# Fitting a minibinder to acyl carrier protein

A serine at the start of a helix is the signature of our target, a bacterial acyl carrier protein, whose family uses this residue to anchor a phosphopantetheine arm. Every structure and binding effect described here comes from computation, not experiment.

The target sequence is: MTALLQEVTLLFREVFNDDELTLHAGTRAADVQGWDSLMHLNLIVALEKRFAIKFTTSEISRLKEDDQNIGTLVALIAAKKGSTR

The starting binder, 93 residues long, is: SLEELISQLKDFIEIAEGAVKATKKVIKSGLSKATKRKKFDMLKAQSDKMDNALIENFAKSKDPEVVKLRERYERLLRELSKLLDELEEQVNN

In silico complex, binder last:
Amino acid sequence: MTALLQEVTLLFREVFNDDELTLHAGTRAADVQGWDSLMHLNLIVALEKRFAIKFTTSEISRLKEDDQNIGTLVALIAAKKGSTR
Amino acid sequence: SLEELISQLKDFIEIAEGAVKATKKVIKSGLSKATKRKKFDMLKAQSDKMDNALIENFAKSKDPEVVKLRERYERLLRELSKLLDELEEQVNN
């Protein structure tokens, strides 16, 4: 498990208040109990703060889509950290 | 695309509905001022994101379905703003 995936997992546990929550690259939003629309935006705000990044409106909406998973989220975070401004 | 814009707007309407419901819950709760302050800050940050999405993405289209959905979104954001003002008063006295 990559360091970034581990850091994201810890943030998810905090946001969802679930110390036993586990994430894999293939985990989708539908696989995580409690990941509704408000929790989604709460999670986005938390990720932006933790990693000092910004998500666009399109990225926020797409991250819940069926073809997206934790792997695509981690890759997006890494890309944004590497090309900050 | 128009299809993507409508989908995004529907997603943000659901978020706004949830934020209104959550803010009402916090207002009615017996939580401490410190805890309510923390929840206010998070809800305000979410509200700011929803306002930015309106300005940047949803306000420009003249498509009839987008216009109808945008009007609903705007009403939710106005309600949320009033609720956040109320919550802020609870935590600033």
């Amino acid at each position: 498990m990559t360091a970034l995936l581990q850091e994201v997992t810890l943030l998810f546990r905090e946001v969802f208040n679930d110390d036993e929550l586990t994430l894999h690259a293939g985990t989708r939003a539908a696989d995580v109990q409690g990941w509704d629309s408000l929790m989604h935006l709460n999670l986005i705000v938390a990720l932006e703060k933790r990693f000092a990044i910004k998500f666009t409106t399109s990225e926020i909406s797409r991250l819940k889509e069926d073809d997206q998973n934790i792997g695509t989220l981690v890759a997006l975070i890494a890309a944004k950290k590497g090309s900050t401004r | 695309s128009l299809e993507e814009l409508i989908s995004q707007l529907k997603d943000f309407i659901e978020i706004a509905e949830g934020a209104v419901k959550a803010t009402k819950k916090v207002i009615k709760s017996g939580l401490s001022k410190a805890t309510k302050r923390k929840k206010f800050d998070m809800l305000k940050a979410q509200s700011d994101k929803m306002d930015n999405a309106l300005i940047e993405n949803f306000a420009k289209s003249k498509d009839p379905e987008v216009v109808k959905l945008r009007e609903r979104y705007e009403r939710l954001l106005r309600e949320l703003s009033k609720l956040l003002d109320e919550l802020e008063e609870q935590v600033n006295n």

The serine is the target's S37. The site continues along its helix through L38, L41, N42, V45 and E48, crosses a loop at K54 and F55, and reaches another helix bearing T57, S58, I60 and S61. The binder meets it with two helices. Each step mutates the best design so far and is compared with it.

## Facing L38, L41 and S61

Is binding impaired by G18V? No, it is predicted to be preserved. G18, on the binder's first helix, only grazes the target's L38, whereas valine rests against it. The binder's E14 and Q46 also gain packing, yet the added contact brings no clear benefit, and glycine stays.

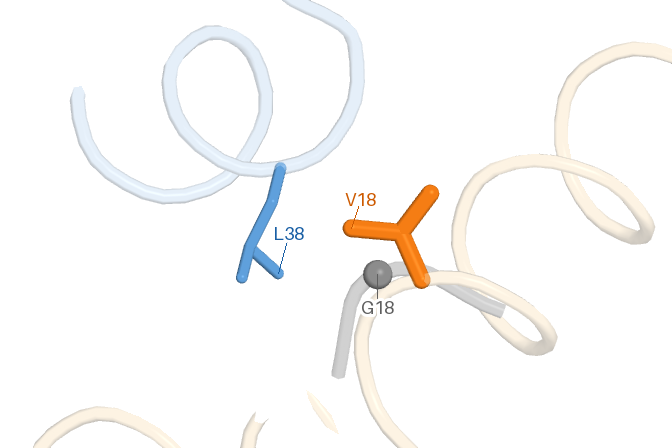
G18V beside the target's L38, with the old side chain in gray, the new one in orange and target residues in blue. Dashes in these pictures mark polar contacts in a single prediction; the discussion ignores those that don't recur across predictions.

With M50K, would the binder hold the target more firmly? No, far less firmly, according to the prediction. M50, on the second helix, lies against the target's L41, and with lysine the complex has no reliable modelled arrangement. A charge is probably unwelcome against this leucine, so methionine stays.

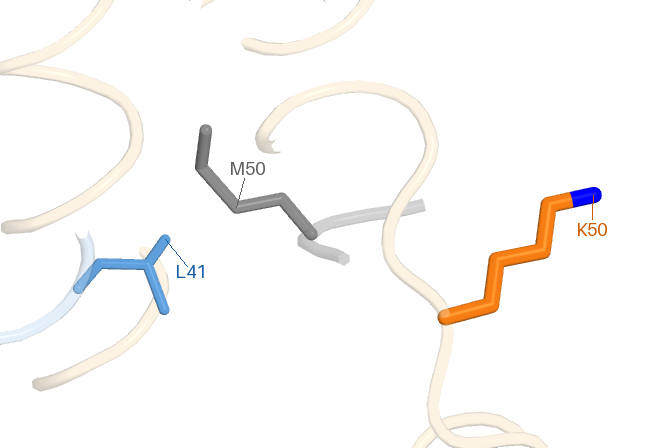
M50K, laid onto the earlier design's pose, with the target's L41.

Weaker or stronger: the binder with Q8F? Much weaker, by prediction. Q8, on the first helix, touches the target's S61, but the phenylalanine variant cannot be placed with confidence. A large, rigid ring may not fit this polar edge of the site, and the mutation is dropped.

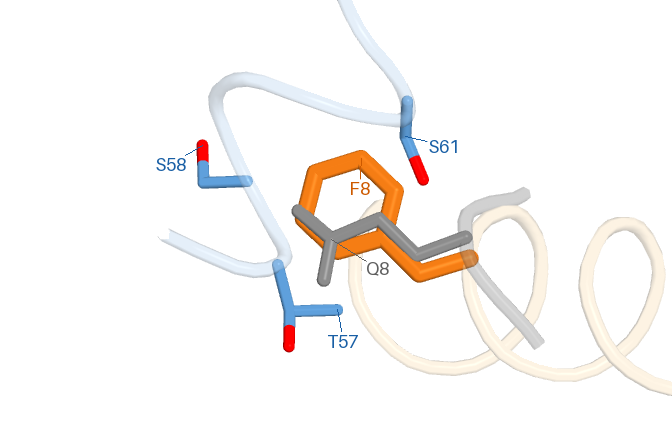
Q8F with the target's T57, S58 and S61.

## Around the target's E48

Is the K49R variant predicted to strengthen or weaken binding? To strengthen it, and it becomes the best design so far. On the second helix, K49 forms a salt bridge with the target's E48 and lies against L41, V45 and I60. Arginine keeps the salt bridge and V45, leaves L41 and I60, and hydrogen-bonds to the backbone of F55.

Its longer reach and extra hydrogen-bond donors plausibly outweigh the cost of approaching the target's positive K54. Elsewhere, the binder's Q8 shifts from S61 to a hydrogen bond with T57, while N57 loses its own bond to that threonine.

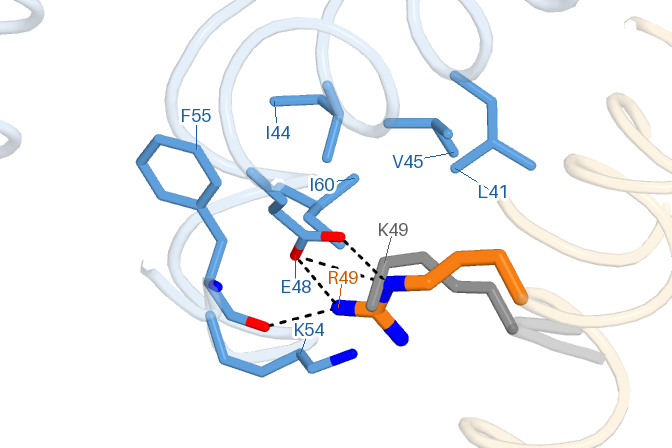
K49R among the target's L41, V45, E48, K54, F55 and I60.

Is R49F a mutation to adopt or to avoid? One to avoid, as predicted binding drops sharply. The ring packs broadly against the target's L41, I44, V45, E48 and I60, but it can make neither the salt bridge nor the backbone hydrogen bond. Nonpolar contact apparently cannot replace a positive partner for E48, so arginine remains.

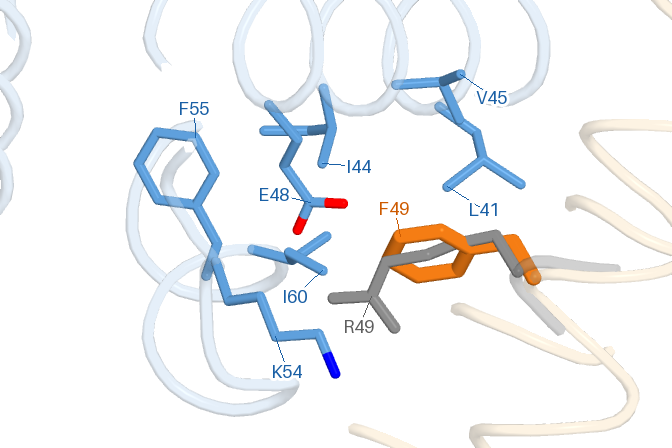
R49F among the target's L41, I44, V45, E48, F55 and I60.

## Along the binder's first helix

In your view, does E14S push affinity up or down? Down, the computation says. The binder's E14 lies against the target's S37, which the shorter serine scarcely reaches. Lost reach may be part of the cost, and glutamate is retained.

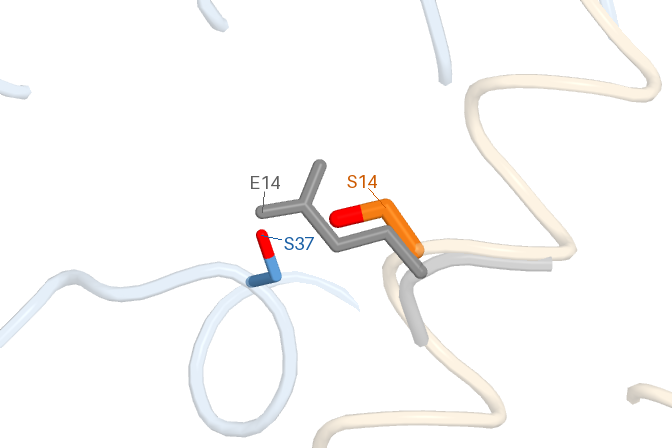
E14S beside the target's S37.

Does Q8V impair binding? No, predicted binding holds about level. Q8 hydrogen-bonds to the target's T57 and touches S58. Valine gives up that bond and rests on T57 and S61, while the binder's E4 picks up a hydrogen bond to S58. These changes may offset each other, and Q8 stays.

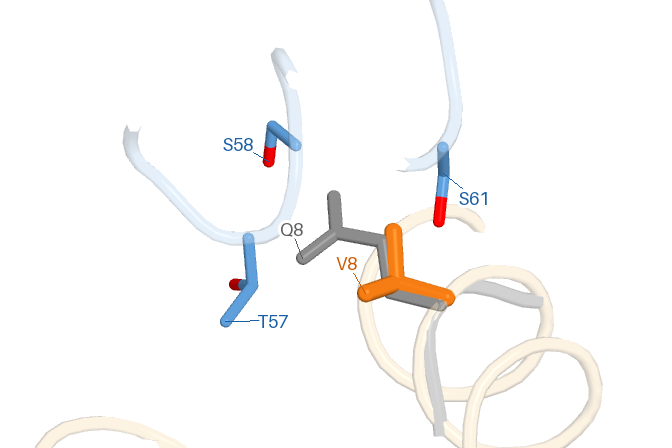
Q8V with the target's T57, S58 and S61.

Would A19L give the binder a firmer hold? No, a much looser one is expected. A19 just brushes the target's L38, and leucine makes fuller contact. However, the binder's E14 and I15 lose their packing on S37, and Q46 trades packing on L38 for a hydrogen bond to its backbone. The extra bulk seems to disturb the neighboring fit, so alanine is kept.

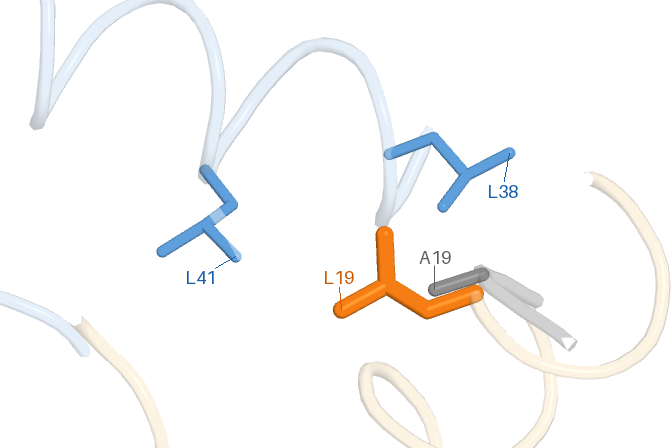
A19L near the target's L38 and L41.

Weaker or stronger: the binder with A22Q? Stronger in the prediction, making this the best design so far. A22, a helical turn beyond A19, is also almost out of reach of the target's L38. Glutamine lies against it with no other contacts changing. There appears to be room here for a longer side chain, which can cover the leucine while presumably keeping its amide in water.

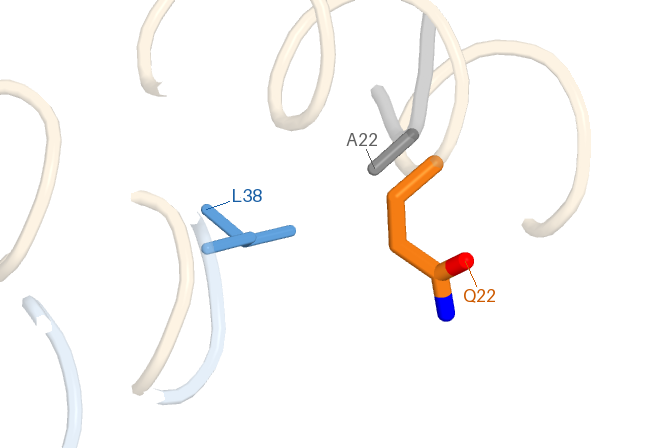
A22Q beside the target's L38.

Is E14Q predicted to strengthen or weaken binding? To weaken it. In the best design so far, E14 both touches the target's S37 and hydrogen-bonds to it. Glutamine, similar in size but uncharged, keeps the touch and loses the bond, though that alone does not establish the cause. Glutamate stays.

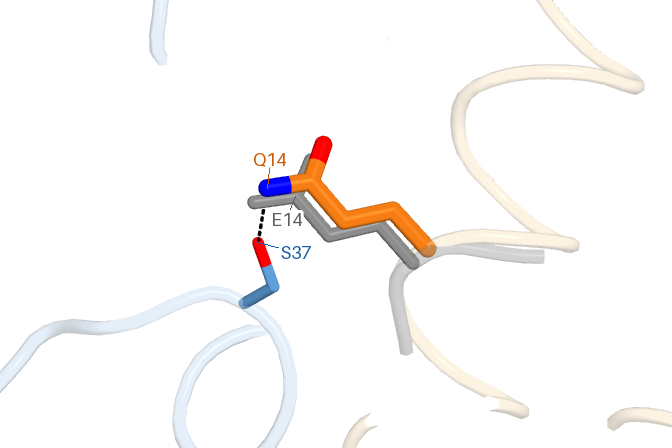
E14Q beside the target's S37.

Should I15R be adopted or avoided? Avoided, since computed binding falls steeply. The binder's I15 nestles against the target's S37, L38 and L41, and with arginine no trustworthy pose emerges. A long, charged side chain likely suits this largely nonpolar spot poorly, so isoleucine remains.

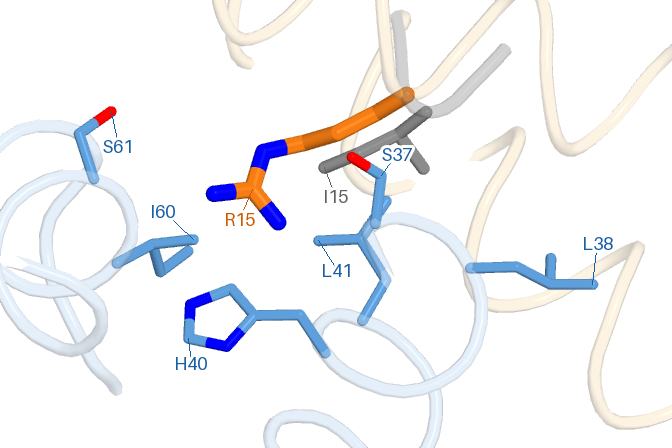
I15R with the target's S37, L38, H40 and L41.

## Across the L41 helix and the T57 helix

Which way would you expect Q46V to move affinity? Up, and by a large predicted margin, so it is carried forward. Q46, on the binder's second helix, contacts the target's L38, L41 and N42, and valine contacts the very same residues. The contacts therefore do not explain the gain. One possibility is that a compact, branched side chain fits this space better than a long, flexible amide.

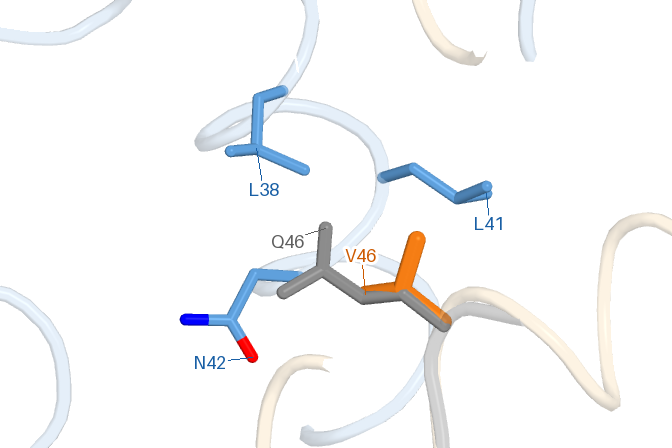
Q46V against the target's L38, L41 and N42.

Is binding impaired by F12E? Yes, severely, in the prediction. F12, on the first helix, covers the target's T57 and I60, while the glutamate variant finds no convincing position on the target. Replacing the ring with a charge probably removes nonpolar cover that I60 needs. Phenylalanine is retained.

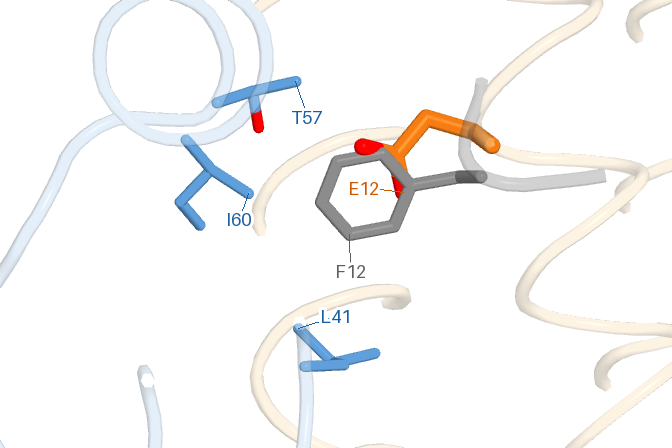
F12E with the target's L41, T57 and I60.

With V46T, would the binder grip more firmly? No, it is modelled to grip about as firmly as before. Threonine keeps valine's contact with the target's L41, loses L38, and hydrogen-bonds to N42 instead of packing against it. The two residues have nearly the same shape, which suggests that compactness matters more here than being wholly nonpolar. Valine stays.

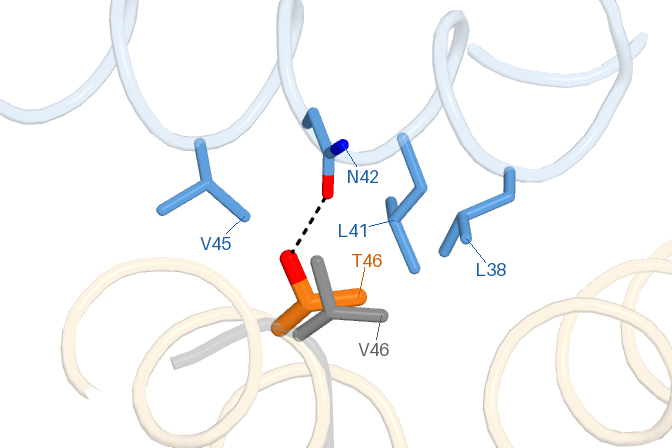
V46T with the target's L38, L41, N42 and V45.

Weaker or stronger: the binder with E14K? Neither, by prediction, and glutamate is kept. Lysine touches the target's S37 without hydrogen-bonding to it, while the binder's F12 gains contact with L41. Since lysine is tolerated, neither that bond nor a negative charge seems essential. The contacts do not clearly explain why lysine fares better than glutamine.

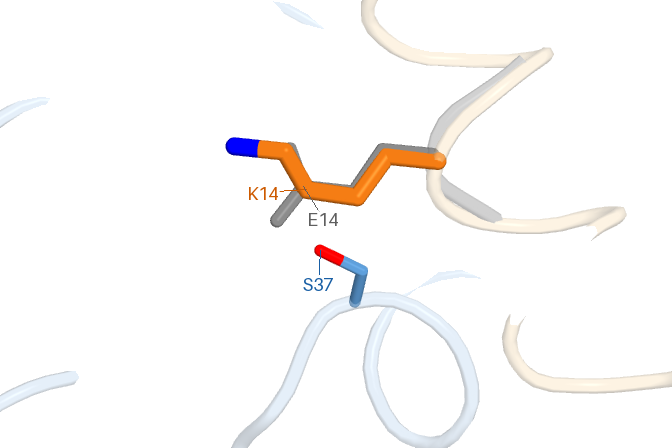
E14K beside the target's S37.

Is Q8N predicted to strengthen or weaken binding? Neither; it stays about the same, and Q8 remains. Asparagine exchanges glutamine's hydrogen bond to the target's T57 for bonds to S58 and S61, and the binder's E4 again bonds to S58. This cluster of hydroxyls seems to accept several arrangements of modestly sized side chains.

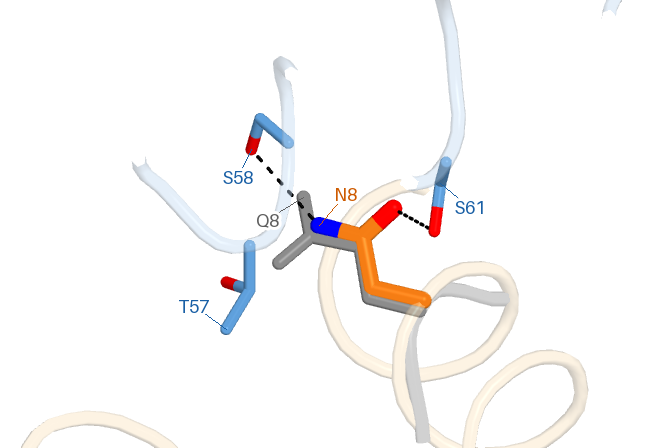
Q8N with the target's T57, S58 and S61.

## What this target wants

The best design overall carries A22Q/Q46V/K49R. It has a confidently modelled interface and is predicted to bind far better than the starting binder.

Its sequence is: SLEELISQLKDFIEIAEGAVKQTKKVIKSGLSKATKRKKFDMLKAVSDRMDNALIENFAKSKDPEVVKLRERYERLLRELSKLLDELEEQVNN

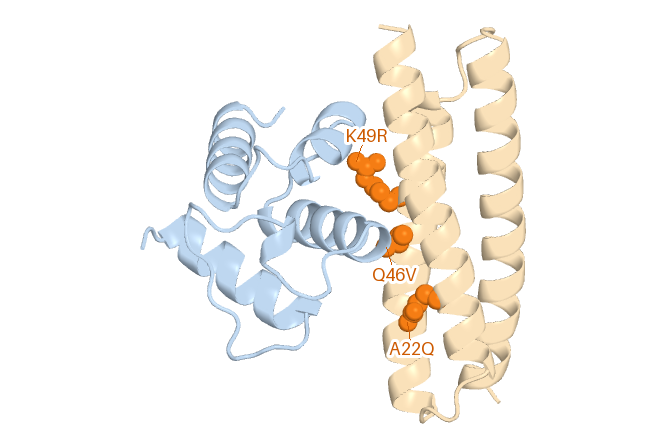
The final complex, with the target in pale blue, the binder in pale orange and side chains that differ from the start as orange spheres.

The predictions favor a nonpolar center, with the binder's F12 on the target's T57 and I60, I15 on L38 and L41, and M50 on L41. They favor a compact, branched valine or threonine at binder position 46, and glutamine over alanine at 22 to reach L38. At 49 they prefer arginine, which pairs with the target's E48 and bonds to the F55 backbone.

The edges allow more choice. Binder position 8 accepts glutamine, asparagine or valine, position 14 does better with glutamate or lysine than with serine or glutamine, and position 18 takes glycine or valine. The final model also pairs the binder's D11 with the target's S61 and its E56 with K54, though no step tests either.

The predictions warn against the charged replacements tried at binder positions 12, 15 and 50, phenylalanine at 8 or 49, and leucine at 19. Added contact appears useful only where the side chain has room and the key polar pairing with E48 survives.